Biochemist: The target is a Ner winged helix-turn-helix DNA-binding domain-containing protein from Alphaproteobacteria, and the surface the binder covers is mostly one helical face plus the loop near the chain's start. The binder is a nanobody. Here are both sequences, numbered sequentially along each chain rather than by an antibody scheme.
Target: MHMGMNSQKTLPTEPHERAVWVLGQLRLRGESYASISRKAGKSRFAARQAMYQPSAELERALADALEMPVHQLFPERFDGKGRRIHQERGAAA
Starting binder: QVQLVESGGGLVQAGGSLRLSCAASGFIFSYASMAWYRQAPGKEREWVAAIYNGGDTTKYADSVKGRFTISRDNAKNTVYLQMNSLKPEDTAVYYCYVVFGLEYWGQGTQVTVSA

Predicted complex (target, then binder):
Amino acid sequence: MHMGMNSQKTLPTEPHERAVWVLGQLRLRGESYASISRKAGKSRFAARQAMYQPSAELERALADALEMPVHQLFPERFDGKGRRIHQERGAAA
Amino acid sequence: QVQLVESGGGLVQAGGSLRLSCAASGFIFSYASMAWYRQAPGKEREWVAAIYNGGDTTKYADSVKGRFTISRDNAKNTVYLQMNSLKPEDTAVYYCYVVFGLEYWGQGTQVTVSA
Repeated sequence: MHMGMNSQKTLPTEPHERAVWVLGQLRLRGESYASISRKAGKSRFAARQAMYQPSAELERALADALEMPVHQLFPERFDGKGRRIHQERGAAA
Repeated sequence: QVQLVESGGGLVQAGGSLRLSCAASGFIFSYASMAWYRQAPGKEREWVAAIYNGGDTTKYADSVKGRFTISRDNAKNTVYLQMNSLKPEDTAVYYCYVVFGLEYWGQGTQVTVSA
């Protein structure tokens, strides 16, 4: 019975696994990290980098492409009320 | 293990029709979304159509809208691409694509549309 679980419905929590999962979802829609970056007017790496480093613009672009709320795609970057909790520009990481 | 096997390609004259099949195994087919891509000689692989959520939603590239239909048959674990009103520009190797944990591509099937 457990062998029947559809891993596509479970968002991976590990950052690299999530980045691979998101790429697959994009490709099902004819997109890629490069195409999302291009549509946002950014370098071709920007959308993939947003999977590892917070970027409000690219996070929203990725979530919109996947037709899901941004706080569901990046739950660690939002509070329980759905507001971004990541900090001000210039904060030391 | 996931396997995808395309079939149904061939030579057809312009205006004709073909139906491609992608037989799938190694995952719960009804939960998987699938896409078709194609690659013409000297060109990048191009997205053609997708079927999401076990067949609830379909999407098409503008170049094929109204001519191509993606569908599925759960009894046969197979996704189809019905291609009507074929044009020479549709000549390509057609690949099926699925994501189920990892990305998987089929081996491709050649479609050739003569003028």
What does that surface offer?

Structural biologist: The helical part runs from Val20 to Arg29. It mixes greasy side chains, Val20, Trp21, Leu23 and Leu28, with the positive charges of Arg27 and Arg29. Beside it lie Met5, Ser7, Gln8 and Lys9 in a loop, and Glu67 adds a negative charge. The structures and the outcomes are computed, not measured: each change in binding reflects how a structure prediction model rates that variant's interface. Whether any of these designs really binds is unknown. The starting binder isn't even placed on the target with confidence.

Biochemist: Round one is Y97M + F100L, both in CDR3. Following Y97M + F100L, how does the binder compare with the starting design in its predicted binding?

Structural biologist: It is predicted to bind worse, so the starting design remains the running best. Neither version has a trustworthy placement, so there are no contacts to explain the drop. All we can say is that two aromatic side chains give way to flexible, greasy ones, and the two effects can't be separated.

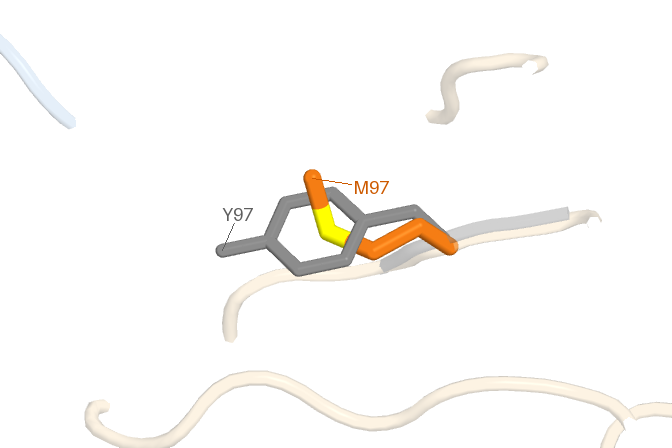
Close-up of Y97M, old side chain gray and new one orange, with the old binder laid onto the new pose; target residues would be blue, but none is close enough to be drawn. Throughout, dashed lines are the polar contacts of just the one model drawn; the description keeps to bonds found in a majority of the models.

Biochemist: Next, I28T in CDR1 and Y52F in CDR2. Does I28T + Y52F weaken or strengthen predicted binding to the target?

Structural biologist: It strengthens it, by prediction, and both substitutions carry forward. The binder now has a usable placement, with Phe52 resting against the target's Leu28 and Arg29. Thr28 makes no lasting contact. Losing the tyrosine's hydroxyl may suit greasy Leu28, but the two changes came together, so the credit stays shared.

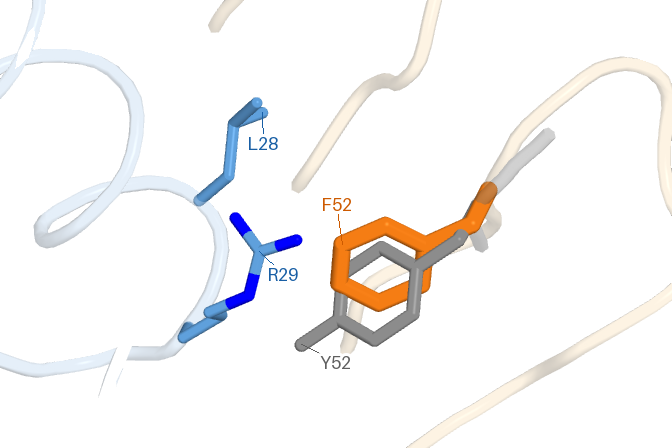
Close-up of Y52F beside the target's Leu28 and Arg29.

Biochemist: Now T57R in CDR2 with V99Y in CDR3. Could T57R + V99Y give the binder a tighter hold on the target?

Structural biologist: Yes, a tighter hold is predicted, and both join the running best. Val99 touched only Gly24, whereas Tyr99 also reaches Val20 and Trp21. A larger aromatic ring plausibly fills more of that greasy patch. Thr57 had no stable partner, and Arg57 sits near the target's Arg29, a like charge. That makes Tyr99 the likelier source of the gain, though the round doesn't isolate it.

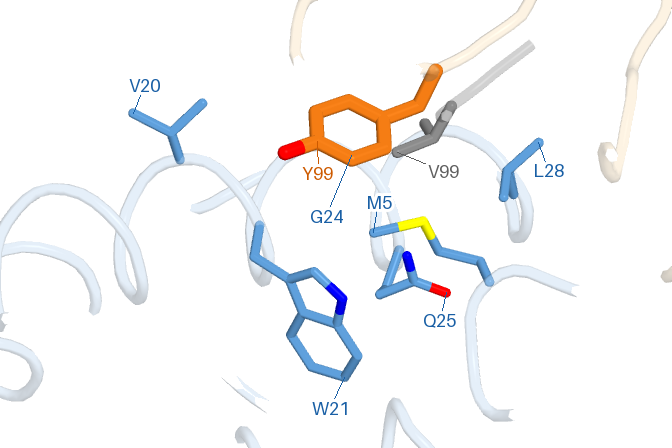
Close-up of V99Y with the target's Met5, Val20, Trp21, Gly24, Gln25 and Leu28.

Biochemist: G101L puts a bulky side chain on a CDR3 glycine. Is G101L likely to be harmful to binding?

Structural biologist: Yes, the prediction is severe harm, and Gly101 stays. In the running best, this glycine only grazes the target's Val20. With leucine, the binder loses its reliable placement altogether. Since this is a single substitution, the loss belongs to it, and the added bulk is the probable cause.

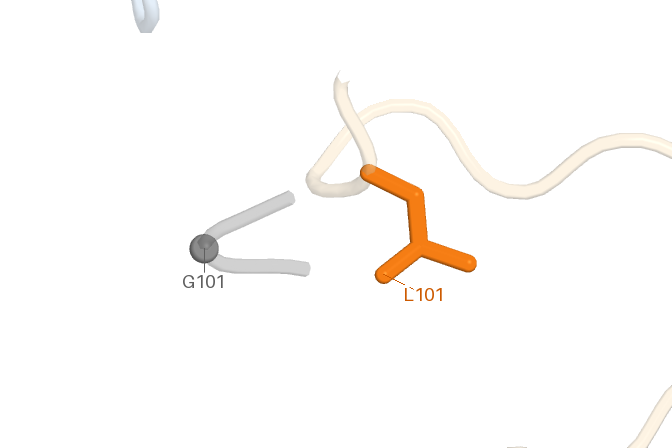
Close-up of G101L, laid onto the earlier design's pose; no target residue is close enough to be drawn.

Biochemist: If A32N were made in CDR1, would you call the result a stronger or weaker binder?

Structural biologist: Neither; it is predicted to be comparable to before, and the running best keeps Ala32. The alanine has no stable contact. Asn32 gains a hydrogen bond to the target's Asn6 and touches Gln8, while the binder's Ala35 comes up against Leu28. On paper those are gains, yet the prediction barely moves. One possible reason is that a polar contact at the edge only replaces what water already offered.

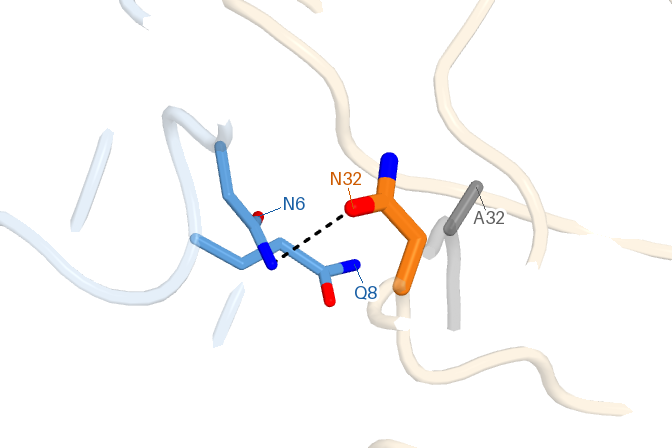
Close-up of A32N with the target's Asn6 and Gln8.

Biochemist: My supervisor has asked me to check this one: is the F100Y + E103K version, with both changes in CDR3, a better binder than the running best?

Structural biologist: No, it's predicted to be a much poorer binder, and neither change is kept. Glu103 lies against the target's Leu23 and forms a salt bridge with Arg27. Lysine reverses that charge and would repel the arginine, which is a reasonable suspect. Phe100 had no stable contact to lose. The variant has no dependable placement, so the contacts can't divide the blame.

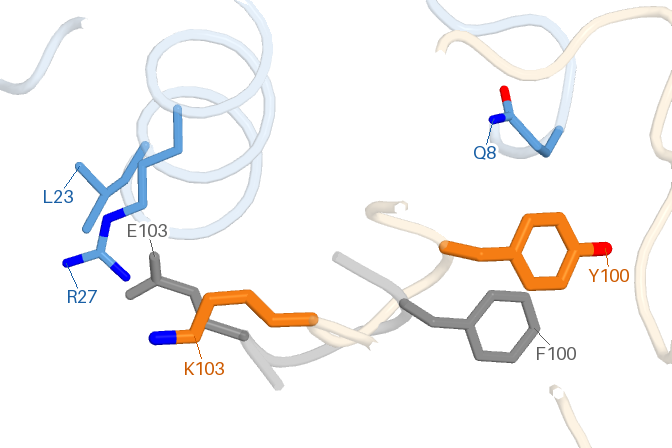
Close-up of F100Y and E103K with the target's Gln8, Leu23 and Arg27.

Biochemist: Then K59N in CDR2 with Y99N in CDR3. Following K59N + Y99N, how does the binder compare with the running best?

Structural biologist: It is predicted to bind worse, so Lys59 and Tyr99 remain. Lys59 forms a salt bridge with the target's Glu67, though it also sits near Arg29, a like charge. Asn59 holds nothing steadily. Asn99 hydrogen-bonds to the backbone of Val20 and still touches Gly24, but the contact with Trp21 goes. The binder's Trp47 and Tyr97 also lose their contacts with Leu28, while Ala50 gains one. Small polar side chains probably replace too little of the lost charge and aromatic surface, but the pair can't be split.

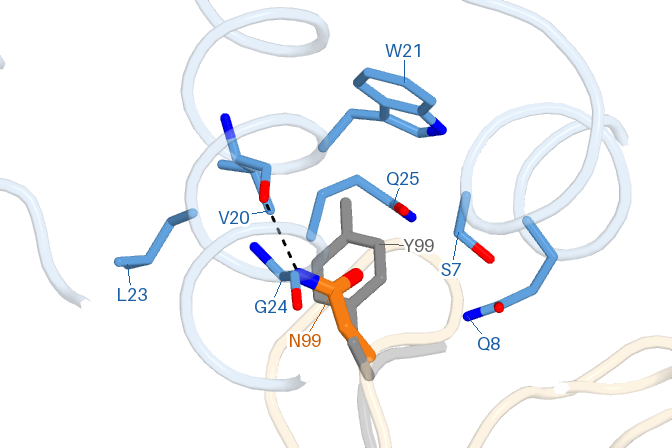
Close-up of Y99N with the target's Ser7, Gln8, Val20, Trp21, Leu23, Gly24 and Gln25.

Biochemist: A50S and F52L are both in CDR2. Does A50S + F52L weaken or strengthen predicted binding?

Structural biologist: Neither; the prediction holds steady, and the running best keeps Ala50 and Phe52. Ser50 hydrogen-bonds to the backbone of the target's Leu28, but the binder's Trp47 loses its own bond there. Leu52 keeps Leu28 and gives up Arg29. Arg57 now pairs with Glu67, and Lys59 is no longer crowded by Arg29. Gains and losses seem to offset, which is an inference about the pair, not about either change.

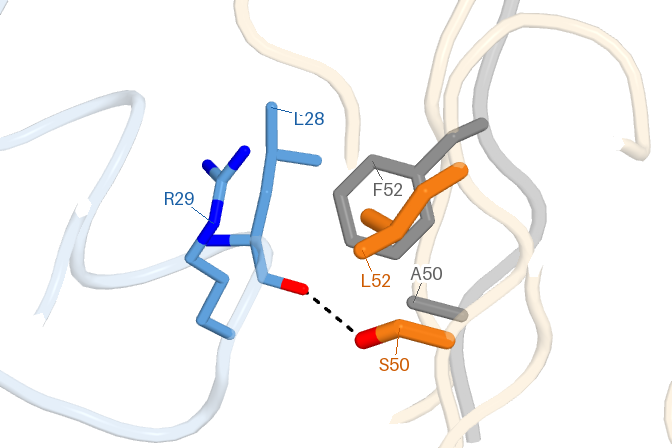
Close-up of A50S and F52L with the target's Leu28 and Arg29.

Biochemist: Could R57W + F100L, one change in CDR2 and one in CDR3, give the binder a tighter hold?

Structural biologist: No, a far looser hold is predicted, and both are dropped. Arg57 was near Arg29, and Trp57 has only a glancing contact with Glu67. Position 100 has no stable contact before or after. Tyr99 even gains a hydrogen bond to the backbone of Trp21, and Lys59 moves clear of Arg29. So the listed contacts don't account for so large a drop.

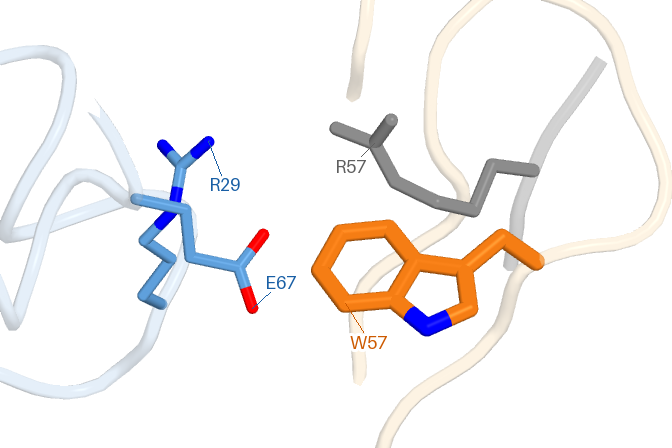
Close-up of R57W with the target's Arg29 and Glu67.

Biochemist: S33D places a negative charge in CDR1. Is S33D likely to be harmful to binding?

Structural biologist: No, it is predicted to be beneficial, and Asp33 joins the running best. Ser33 touched only the target's Leu28. Asp33 keeps that contact, forms a salt bridge with Lys9, lies against Gln8 and hydrogen-bonds to it through its own backbone. Elsewhere, Ala35 meets Leu28, Arg57 pairs with Glu67, and Tyr99's backbone bonds to Gln8. The opposite charge facing Lys9 is the simplest explanation, and here the substitution stands alone.

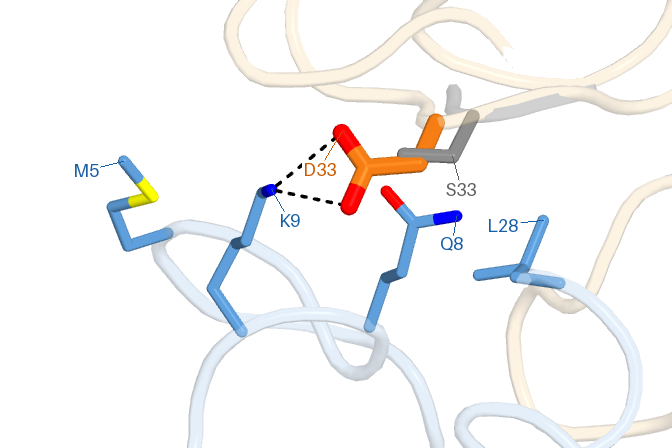
Close-up of S33D with the target's Met5, Gln8, Lys9 and Leu28.

Biochemist: Same position, now D33H. If D33H were made, would you call the result a stronger or weaker binder?

Structural biologist: Much weaker, according to the prediction, so Asp33 stays. His33 still touches Leu28 but loses both the salt bridge to Lys9 and the contacts with Gln8. The binder's Ala35 and Phe52 also come away from Leu28. Histidine can't supply the negative charge that Lys9 appears to favor.

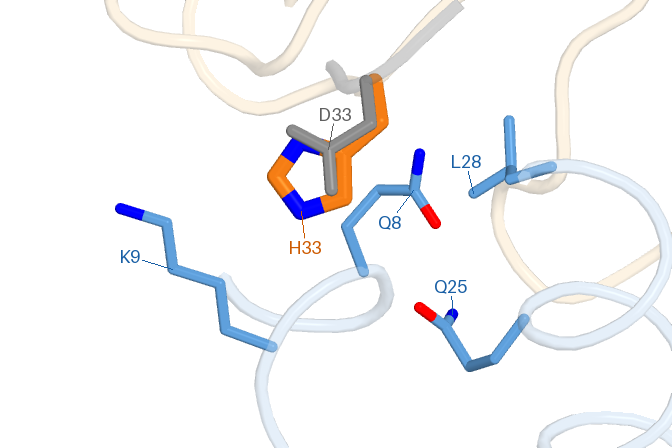
Close-up of D33H with the target's Gln8, Lys9, Gln25 and Leu28.

Biochemist: Another one to check for my supervisor: is the K59I + F100L version a better binder than the running best?

Structural biologist: No, it's predicted to be a poorer one, and neither change is carried forward. Ile59 lies against Arg29 but can't form the salt bridge that Lys59 makes with Glu67. Phe100 had a faint contact with the target's Ser7 and Gln8, while Leu100 sits more firmly against Gly4 and Gln8. Asp33 loses its contact with Gln8. The missing charge pair is a plausible cause, but the substitutions came together.

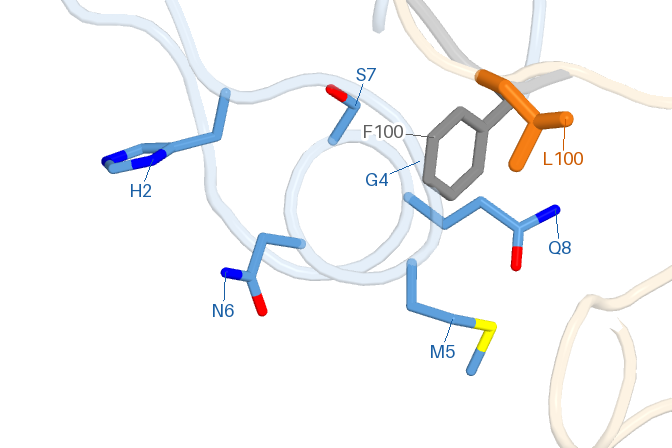
Close-up of F100L, made alongside K59I, with the target's His2, Gly4, Met5, Asn6, Ser7 and Gln8.

Biochemist: Following Y31K in CDR1 and K59L in CDR2, how does the binder compare with the running best?

Structural biologist: The prediction is that it binds far worse, so Tyr31 and Lys59 stay. Tyr31 rests against the target's Met5, and Lys31 finds no stable partner. Leu59 only brushes Leu28 and Arg29, and the bridge to Glu67 is gone. Asp33 also loses its contacts with Gln8, and Ala35 its contact with Leu28. Swapping an aromatic ring for a charge beside greasy Met5 looks unfavorable, but losing Lys59 may matter as much.

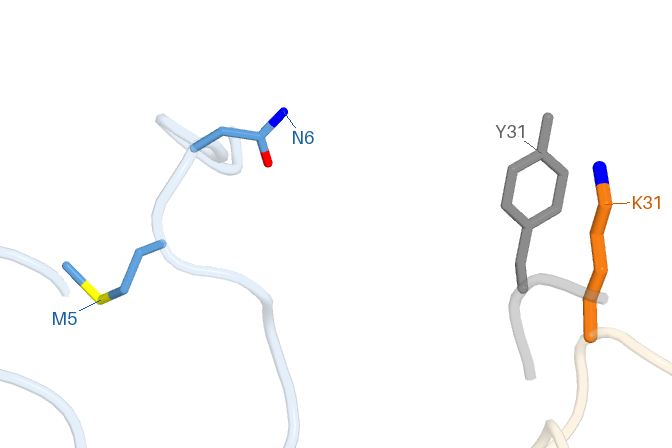
Close-up of Y31K with the target's Met5 and Asn6.

Biochemist: Back to position 33 with D33R. Does it weaken or strengthen predicted binding?

Structural biologist: It weakens it greatly, by prediction, and Asp33 is retained. Arg33 still touches Leu28 but sits near Arg29, a like charge, and the salt bridge to Lys9 disappears. Ala35 and Phe52 lose their contacts with Leu28, and Phe52 loses Arg29 too. A positive charge facing a positive surface is the likely problem.

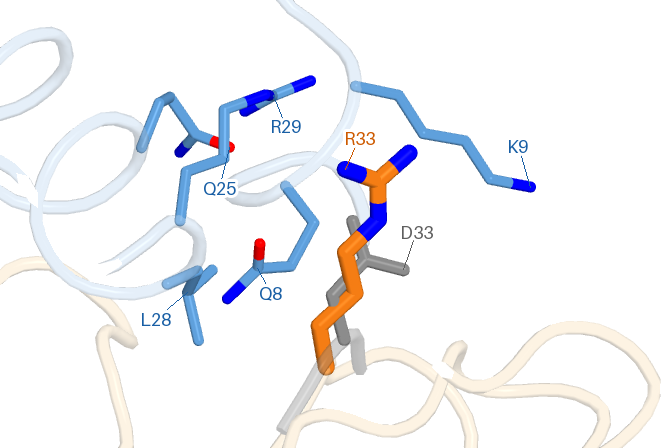
Close-up of D33R with the target's Gln8, Lys9, Gln25, Leu28 and Arg29.

Biochemist: Y31L and A35P are both in CDR1. Could Y31L + A35P give the binder a tighter hold?

Structural biologist: No, a looser hold is predicted, and the running best is unchanged. Leu31 moves from Met5 to Asn6, while Pro35 keeps the contact with Leu28. Tyr97 gains Gly24 and Trp105 gains Arg27, but Asp33 loses Gln8 and Phe52 loses Arg29. Lys59 also moves away from Arg29. With gains and losses on both sides, the contacts don't settle which substitution costs more.

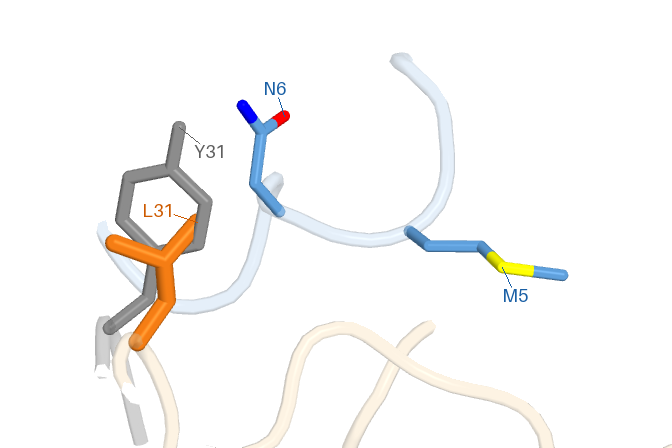
Close-up of Y31L with the target's Met5 and Asn6.

Biochemist: F100L has only appeared with partners so far. Is F100L alone likely to be harmful to binding?

Structural biologist: Yes, likely harmful, according to the prediction, so Phe100 stays. Leu100 loses the light touch on Ser7 and Gln8. Nearby, Tyr99 lets go of Gln8 and Glu103 of Leu23. Leucine isn't aromatic, and that may be what matters here, though the direct contact lost is small.

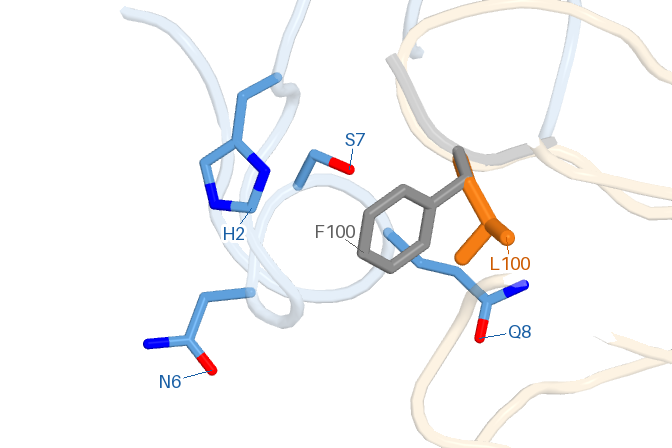
Close-up of F100L on its own, with the target's His2, Asn6, Ser7 and Gln8.

Biochemist: If F100H were made instead, would you call the result a stronger or weaker binder?

Structural biologist: Neither; it's predicted to be comparable, and the running best keeps Phe100. His100 also loses the light touch on Ser7 and Gln8, and Asp33 loses its contact with Gln8. But Tyr99 and Glu103 hold their places, unlike with leucine. Histidine is still an aromatic ring, which fits the idea that the position tolerates one.

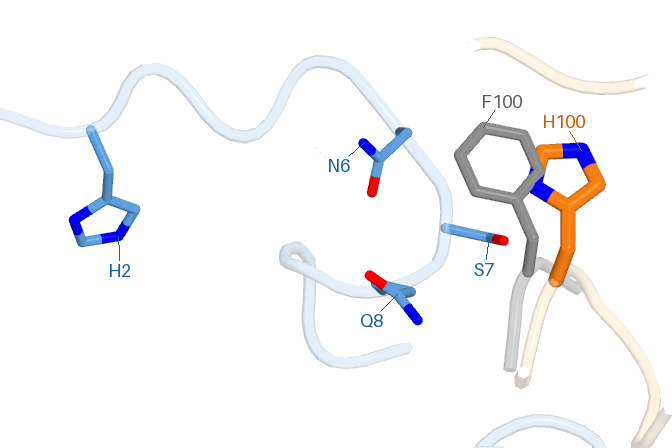
Close-up of F100H with the target's His2, Asn6, Ser7 and Gln8.

Biochemist: For my supervisor again: is the Y97F + F100L version, both in CDR3, a better binder than the running best?

Structural biologist: No, it's predicted to be a far poorer one, and neither change is kept. Phe97 touches Arg27 and Leu28 just as Tyr97 does, and the other losses match those of F100L alone. Yet the drop is larger than for F100L alone, so losing the tyrosine's hydroxyl may carry its own cost. The contacts don't show how.

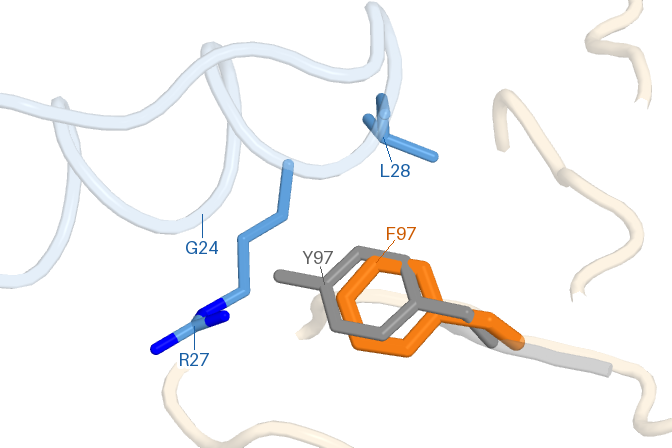
Close-up of Y97F with the target's Gly24, Arg27 and Leu28.

Biochemist: So which design stands as the overall best?

Structural biologist: The one carrying I28T, Y52F, T57R, V99Y and S33D. It is predicted to be far better than the starting design, and its modelled interface earns moderate confidence.
Final binder: QVQLVESGGGLVQAGGSLRLSCAASGFTFSYADMAWYRQAPGKEREWVAAIFNGGDRTKYADSVKGRFTISRDNAKNTVYLQMNSLKPEDTAVYYCYVYFGLEYWGQGTQVTVSA

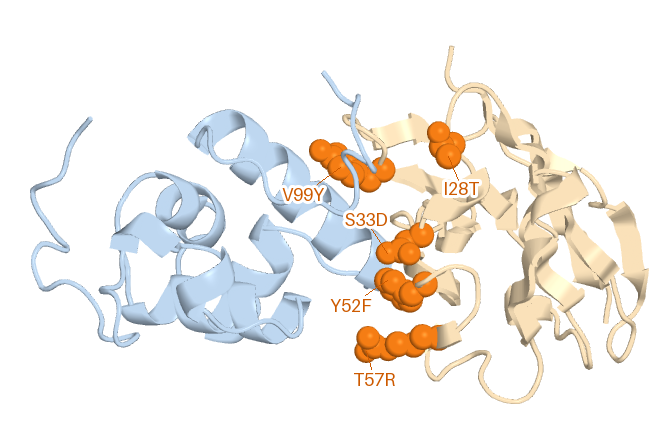
The whole final complex, target pale blue and binder pale orange, with the side chains that differ from the start shown as orange spheres.

Biochemist: What does this target want from a binder, then?

Structural biologist: The predictions favor matching its charges and covering its greasy helix. Position 33 gives the clearest lesson: aspartate, facing Lys9, does better than serine, histidine or arginine, each compared singly. Glu103 opposite Arg27, and Lys59 and Arg57 opposite Glu67, follow the same logic. Their replacements all came in pairs, so that support is weaker.

Biochemist: And the greasy side chains?

Structural biologist: Aromatics seem to suit CDR3. Tyr99 covers Val20, Trp21 and Gly24, and Tyr97 lies on Arg27 and Leu28. Position 100 appears to accept phenylalanine or histidine but not leucine. In CDR1, Tyr31 meets Met5, though its replacements were never tested alone. Position 52 wants something nonpolar against Leu28, and leucine there, paired with A50S, held level with phenylalanine. In the framework, Tyr37 and Trp47 add hydrogen bonds to the backbone of Arg27 and Leu28, but neither was varied.

Biochemist: What should a designer avoid?

Structural biologist: Avoid positive charge at position 33, and bulk at Gly101, where leucine alone cost a great deal in the predictions. Be wary of reversing Glu103 or giving up Lys59. And don't simply count contacts: A32N added a hydrogen bond with no predicted benefit.